Editing a minibinder against lumazine synthase

Our target was 6,7-dimethyl-8-ribityllumazine synthase from Gammaproteobacteria, with this sequence: MNDAPDFKDCFNNIAKKKILIVSTTWNKDLLSPLMDVITKTANDHKVDHEISFCPGSLELAASIIRAKPDQYDGVLAIGLVIRGDTPHFKLVSKQSFQDLASVALEFHSTPLINGVLTVDNKVQAEERINPEKMNKGKEFIESLFQMMSS

The starting design was an 83-residue minibinder: QDDDDLSDEELFEEFLKSLKKLVADPNDEEAKKFFEKNSDRFAKYIKKSVKENASAYEPFSQIFAYMAKAGLLDEFKKFLAAI

The two are predicted to dock like this:
Amino acid sequence: MNDAPDFKDCFNNIAKKKILIVSTTWNKDLLSPLMDVITKTANDHKVDHEISFCPGSLELAASIIRAKPDQYDGVLAIGLVIRGDTPHFKLVSKQSFQDLASVALEFHSTPLINGVLTVDNKVQAEERINPEKMNKGKEFIESLFQMMSS
Amino acid sequence: QDDDDLSDEELFEEFLKSLKKLVADPNDEEAKKFFEKNSDRFAKYIKKSVKENASAYEPFSQIFAYMAKAGLLDEFKKFLAAI
């Protein structure tokens, strides 16, 4: 499909840097394989990480702000919003995106990757999460590393 | 000229490439010109995409992340307001 180079071996000067990962407890079991990829990849590159949790995707931005994101070299927000699991799917999807973008704007010196997955059903969620399919966890953490590189 | 013939998917990929170039070299005039020429069209594309499919938000997060890293904060605000 896409023959873009593998960037994981091109991340300059990221060892011993520290990242904040904030993930939701909502859909935590579905997100677990994605979080495993993220933490394994951070460990493989010697990047320290702190993981905290919040209830749902609408709480991610405030949780990040309270954690003082400018004290980290990078921030990763993780969530999963499935149509039908919430009566306000479009509102949650839009508002969480806008709130996280506002955090990225306010703390623009610290890279922030918005890893909130918004999908129509569990099959789409699992396809995005599965390391043998779309493997979005790897995409998220490698994008963060690219932005943290000097 | 060729920019005007890009499909929406091609526009996304070229926009992301241009942002990555600007992160690597803020003085890349070709990337600046591409970004400035296509920013209004891209803002409309984002708005249309997220209106039609809430699953479209996640791919655009990379665009916003790279705009912030490139220091393109005014355009970041413009795109955010468009959605």

The site spanned a target helix running from Phe89 to Leu105, a strand around Asn114 and Thr118, and another helix carrying Glu139, Phe140 and Met147. The binder met it mainly with its third and fourth helices. All structures and binding outcomes here were computed, and none was measured. Each trial was built on the best design so far, the parent sequence, and compared with it.

We began with Y57F, which left predicted affinity about level. The binder's Tyr57, on helix 3, lay against the target's Ser93, Lys94 and Phe97, and phenylalanine kept those contacts. The hydroxyl therefore seemed dispensable. The parent sequence stayed as it was.

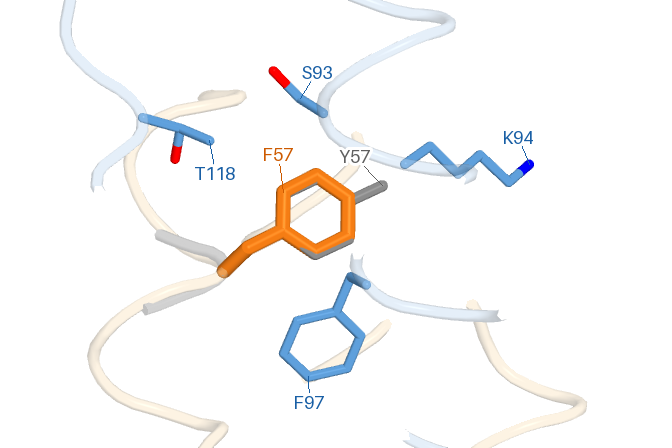
Y57F beside target Ser93, Lys94, Phe97 and Thr118, with the old side chain gray, the new one orange and the target's residues blue. Here and below, any dashes link polar atoms that lie close in one sampled model; only those that persist from model to model count as bonds in the text.

The A54R variant was a weaker predicted binder than the parent sequence. Ala54, on helix 3, had touched the target's Phe89 and hydrogen-bonded through its backbone to Thr118. Arginine found no lasting partner, and the binder's Glu58 lost its salt bridge to target Lys136. A long, charged side chain probably fitted poorly beside that aromatic ring, and the edit was dropped.

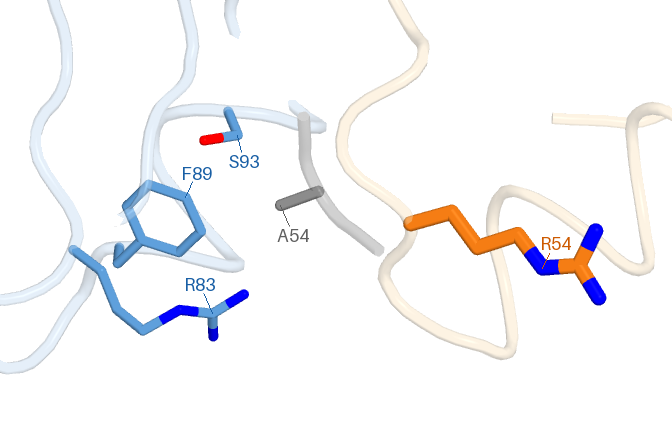
A54R with target Arg83, Phe89 and Ser93.

The F76Y variant seemed, in the prediction, to bind about as strongly as the parent sequence. On helix 4, either ring rested on the target's Ala101 and Leu105. Tyrosine added a hydrogen bond to the backbone of Ala101, perhaps only repaying the cost of taking its hydroxyl out of water. Phenylalanine stayed.

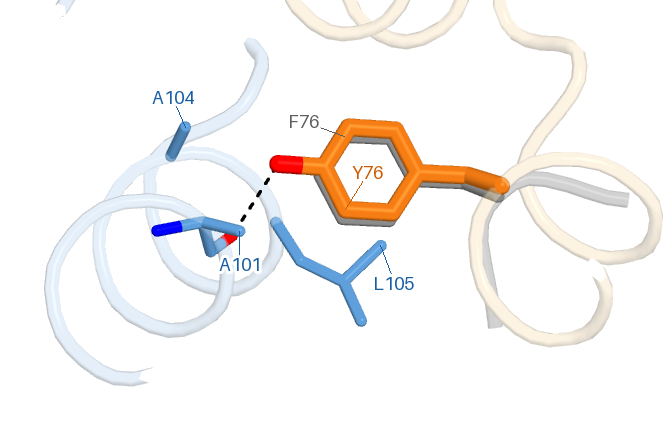
F76Y with target Ala101, Ala104 and Leu105.

With Y66F introduced, predicted affinity fell. Tyr66, on helix 3, had leaned on the target's Met147, and phenylalanine reached Phe7, Ser143 and Gln146 as well. Elsewhere, binder Ser61 traded its bond to the backbone of target Asn114 for another to the same residue, and binder Leu73 left target Leu105. These shifts did not clearly explain the loss, but wider contact had not helped, so tyrosine stayed.

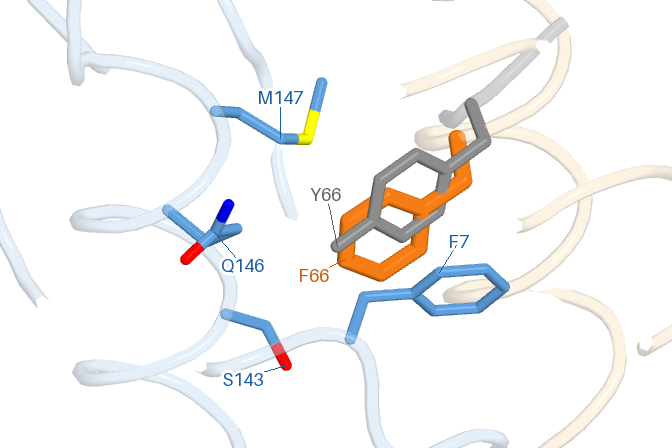
Y66F with target Phe7, Ser143, Gln146 and Met147.

L80T brought a loss in predicted affinity. Leu80 had extended from helix 4 onto the target's Gln98 and Ala101, whereas threonine only grazed them. The shorter, more polar side chain probably left this patch poorly covered, and leucine was retained.

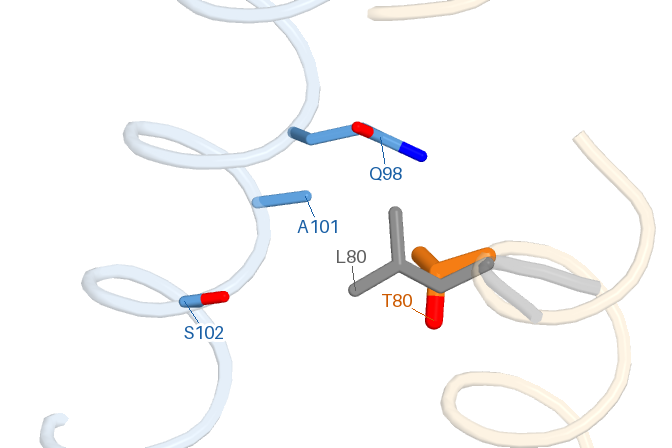
L80T with target Gln98, Ala101 and Ser102.

The variant with K21R and S61G was a stronger predicted binder, and it became the parent sequence. Position 21, on helix 1, had no stable contact with the target either way. On helix 3, glycine gave up serine's hydrogen bond to the backbone of target Asn114 and only brushed Asn114 and Phe97. Nearby, binder Ala54 lost its bond to target Thr118 but reached Lys90, and binder Ser55 bonded to target Asp120. The helix may have settled differently, though neither edit could be credited alone.

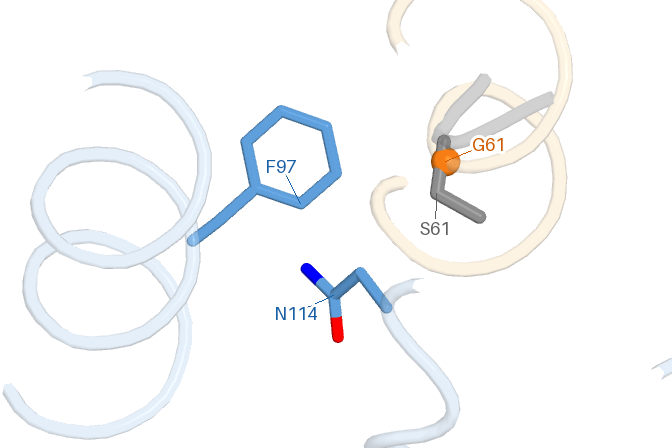
S61G with target Phe97 and Asn114.

The variant with S55D and L73A seemed to bind about as strongly as the new parent sequence, by prediction. On helix 3, aspartate exchanged serine's hydrogen bond to target Asp120 for a salt bridge with Arg128, while binder Glu58 lost its own bridge to that arginine. On helix 4, alanine gave up most of leucine's contact with target Leu105 and His108. Gains and losses may have cancelled, and neither edit was kept.

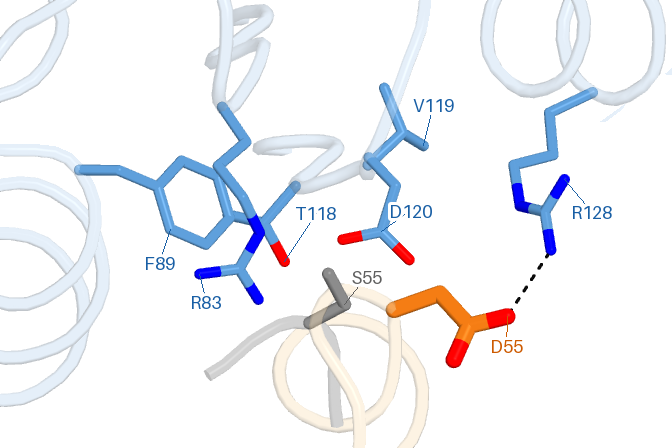
S55D with target Arg83, Phe89, Thr118, Asp120 and Arg128.

With A65Q introduced, computed affinity went down. Ala65, on helix 3, had sat against the target's Met147. Glutamine instead touched target Leu112 and hydrogen-bonded to its backbone, while binder Ser55 lost its bond to target Asp120. A small nonpolar side chain apparently suited this spot better, so alanine remained.

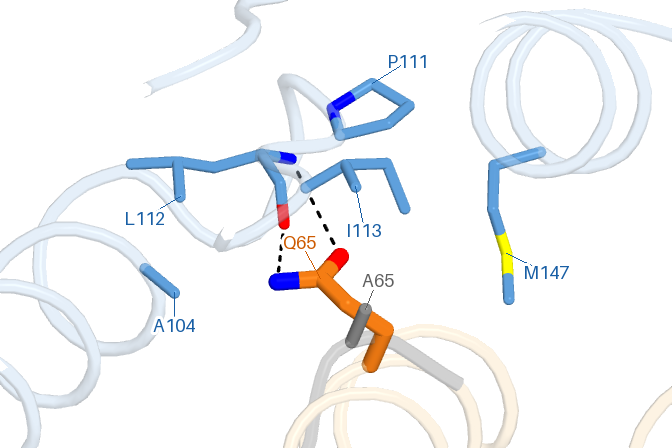
A65Q with target Ala104, Leu112, Ile113 and Met147.

K20R together with F64L also gave a predicted loss, and both were discarded. Position 20, on helix 1, skimmed the target's Gln146 before and after, with arginine also brushing Phe7. On helix 3, leucine still met target Phe97, as Phe64 had. Losing the contact between aromatic rings may have mattered, but the contacts did not settle which edit was responsible.

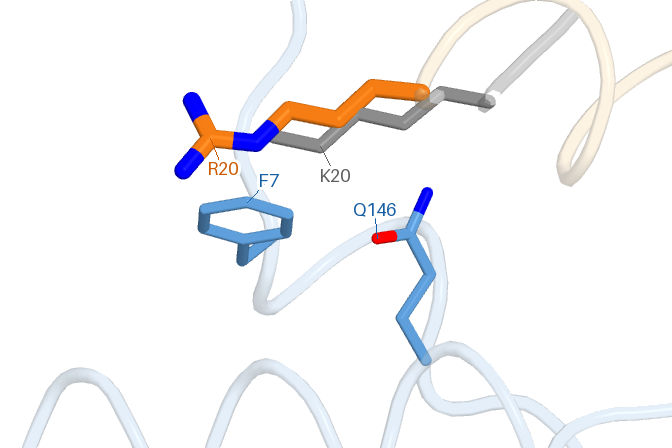
K20R with target Phe7 and Gln146.

The variant with Q62W and K69T, both on helix 3, was a far weaker predicted binder and was set aside. Gln62 had hydrogen-bonded to the target's Glu139 and Ser143, while tryptophan lay against Ala4 and Pro5 near the target's N-terminus. Threonine still touched target Met147 but lacked lysine's bond to its backbone. Binder Glu58 also lost its salt bridge to target Lys136. The bulky ring may have been too large for the old position, although the two edits were not separated.

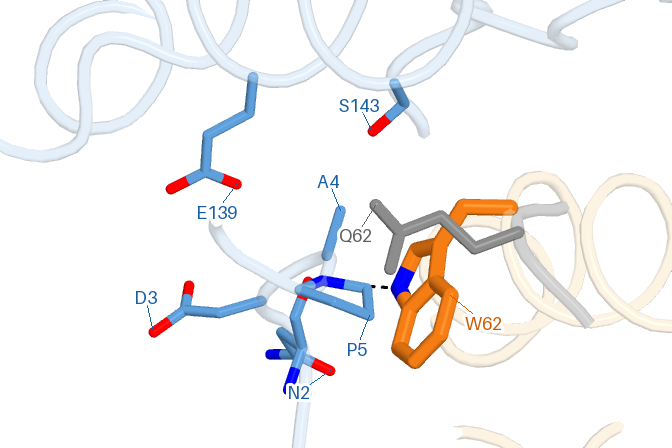
Q62W with target Ala4, Pro5, Glu139 and Ser143.

The K69H variant seemed to bind more strongly in the prediction, and it became the parent sequence. Like lysine, histidine lay against the target's Met147 and hydrogen-bonded to its backbone. New contacts appeared elsewhere: binder Lys20 bonded to target Gln146, binder Glu58 bonded to target Thr118, and binder Ala65 touched target Ile113. The compact ring may have let helix 3 sit more snugly.

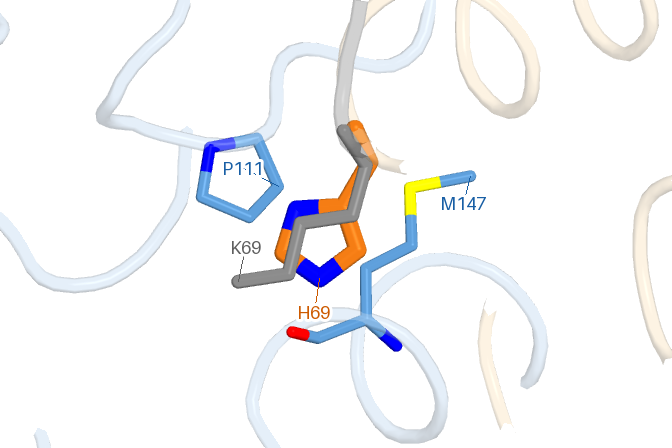
K69H with target Pro111 and Met147.

With A54P, G61S, Q62M and E75L introduced, predicted affinity rose, and all four were carried forward. Proline kept alanine's contacts with the target's Phe89 and Lys90, and its rigid ring may have steadied this end of helix 3. Restoring Ser61 recovered the hydrogen bond to the backbone of target Asn114, along with closer contact to Phe97. Methionine traded glutamine's bonds to target Glu139 and Ser143 for nonpolar contact with Ile113 and Phe140. Position 75, on helix 4, stayed clear of the target. The gain belonged to the set as a whole.

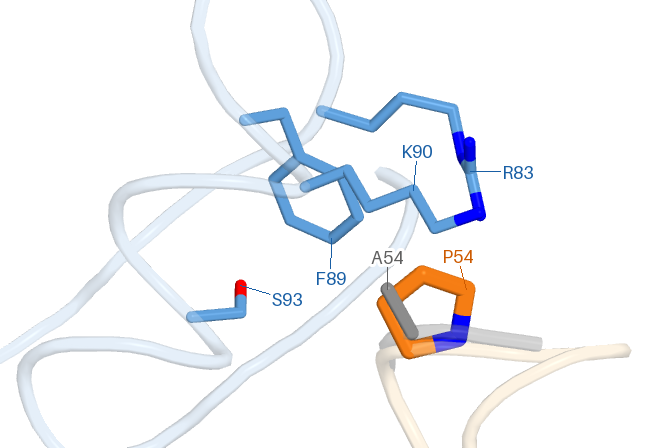
A54P with target Arg83, Phe89, Lys90 and Ser93.

P54N with K77I produced a large loss in predicted affinity, and neither was kept. Asparagine held on to the target's Phe89 but not Lys90, while isoleucine on helix 4 touched target Leu105 just as lysine had. Binder Ser55 lost its bond to target Thr118, and binder Ser61 slipped off target Phe97. This suggested a loosened helix 3, though the isoleucine could also have contributed.

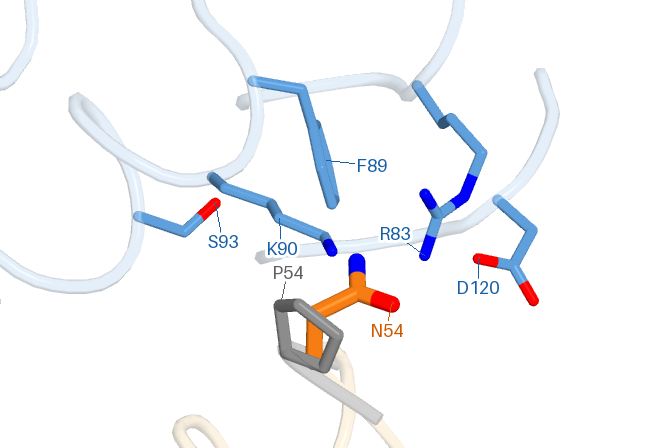
P54N with target Arg83, Phe89, Lys90 and Asp120.

The variant with V50F, P59A, M62Q and H69K was a much weaker predicted binder, so the parent sequence stood. Phenylalanine on helix 2 reached the target's Phe97, where valine had made no steady contact, and position 59 engaged the target in neither form. Gln62 returned to target Glu139 and Ser143, abandoning Ile113 and Phe140. Lys69 kept target Met147 and bonded to the backbone of Ser149. The result was consistent with a preference for Met62 and His69, but the other edits might equally have disturbed the binder's fold.

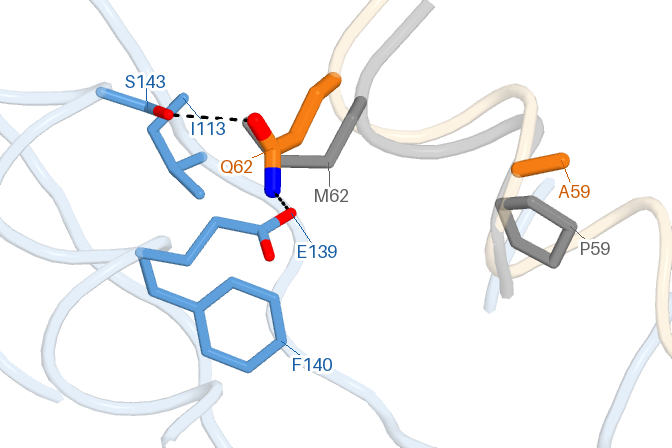
M62Q and P59A with target Ile113, Glu139, Phe140 and Ser143.

The F64M variant seemed to match the parent sequence in predicted binding. Methionine covered the target's Phe97 as phenylalanine had. Binder Met62 and Tyr66 gained packing contact with target Ser143, while binder Ser55 lost its bond to target Thr118 and binder Phe60 left target Phe97. An aromatic ring was apparently not essential at position 64, but the edit offered no advantage and was not adopted.

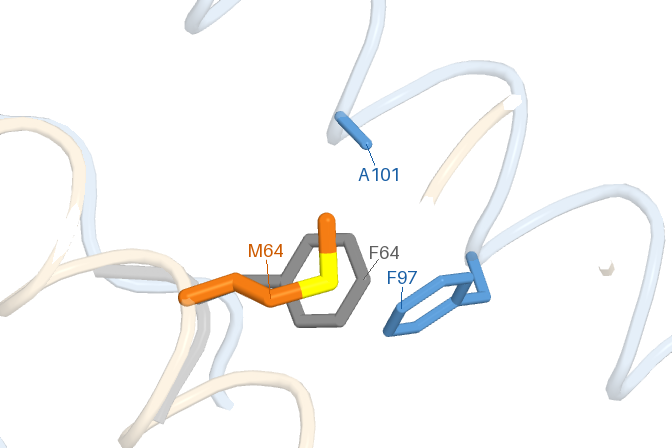
F64M with target Phe97 and Ala101.

With S55E, F64L, A65I and L73I introduced, predicted affinity fell sharply. The original binder residues had met the target's Thr118, Phe97, Met147 and His108, respectively. The variant could not be placed reliably on the target, so its contacts could not explain the result. Isoleucine, branched close to the backbone, might have crowded the space alanine had filled, but that remained a guess. All four edits were dropped.

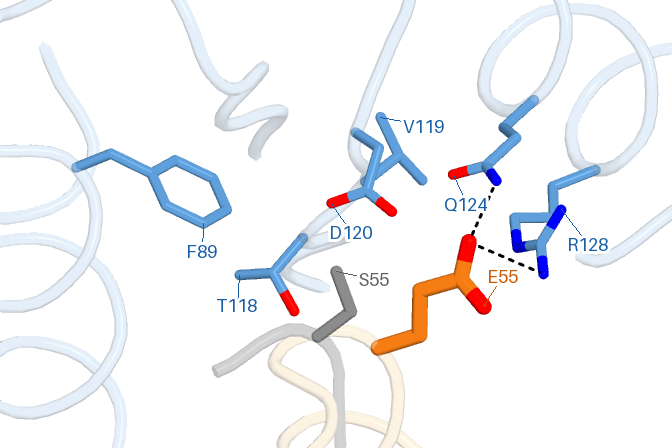
S55E with target Phe89, Thr118, Asp120 and Arg128.

K17L with I83L gave a large predicted loss as well, and both were rejected. Position 17, on helix 1, had no settled contact with the target before or after. At the binder's C-terminus, leucine still touched target Phe97, but the backbone hydrogen bond that Ile83 had made to target Lys94 was gone. That small change hardly explained so large a drop, and an effect of Leu17 on the fold could not be excluded.

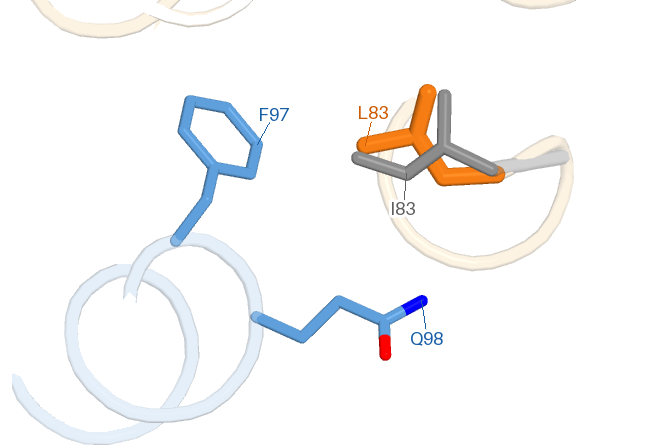
I83L with target Phe97 and Gln98.

The best design overall was the one that emerged from the A54P, G61S, Q62M and E75L trial. It differed from the start by K21R, A54P, Q62M, K69H and E75L, had a confidently modelled interface, and was predicted to bind far better than the starting design: QDDDDLSDEELFEEFLKSLKRLVADPNDEEAKKFFEKNSDRFAKYIKKSVKENPSAYEPFSMIFAYMAHAGLLDLFKKFLAAI

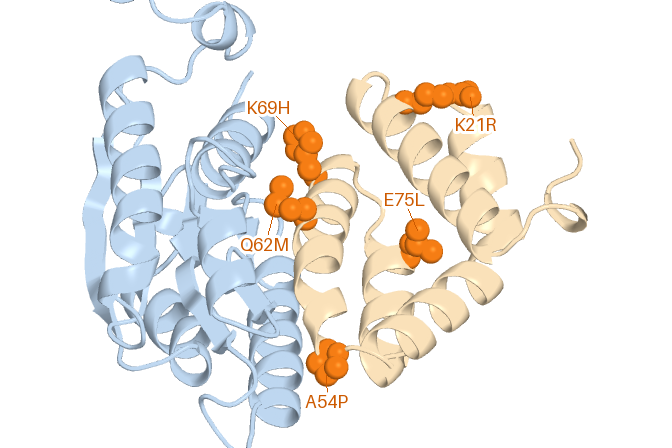
The whole final complex, with the target pale blue, the binder pale orange and the side chains that differ from the start as orange spheres.

So what did this target want? The predictions favored broad nonpolar cover of its Phe97, supplied by the binder's Tyr57, Phe60, Phe64 and Ile83, with phenylalanine tolerated at 57 and methionine at 64. Along the same target helix, they favored an aromatic ring at binder position 76 over Ala101 and Leu105, and leucine at 80 over Gln98 and Ala101. Around the target's Met147, they favored a small Ala65, tyrosine at 66 and histidine at 69.

The best model also placed a compact, nonpolar Pro54 against target Phe89 and Lys90, and a flexible Met62 against target Ile113 and Phe140, although neither edit was tested alone. Its polar anchors included binder Ser55 and Glu58 at the backbone of target Thr118, Glu58 paired with target Arg128, and binder Ser61 at the backbone of target Asn114, where glycine had also served.

The predictions argued against arginine at binder position 54, glutamine at 65, phenylalanine at 66 and threonine at 80. Asparagine at 54, tryptophan at 62 and leucine at 64 or 83 were suspect too, but appeared only alongside other edits. Above all, they favored side chains that fitted the existing nonpolar surfaces, since an added hydrogen bond or a wider reach did not by itself ensure better predicted binding.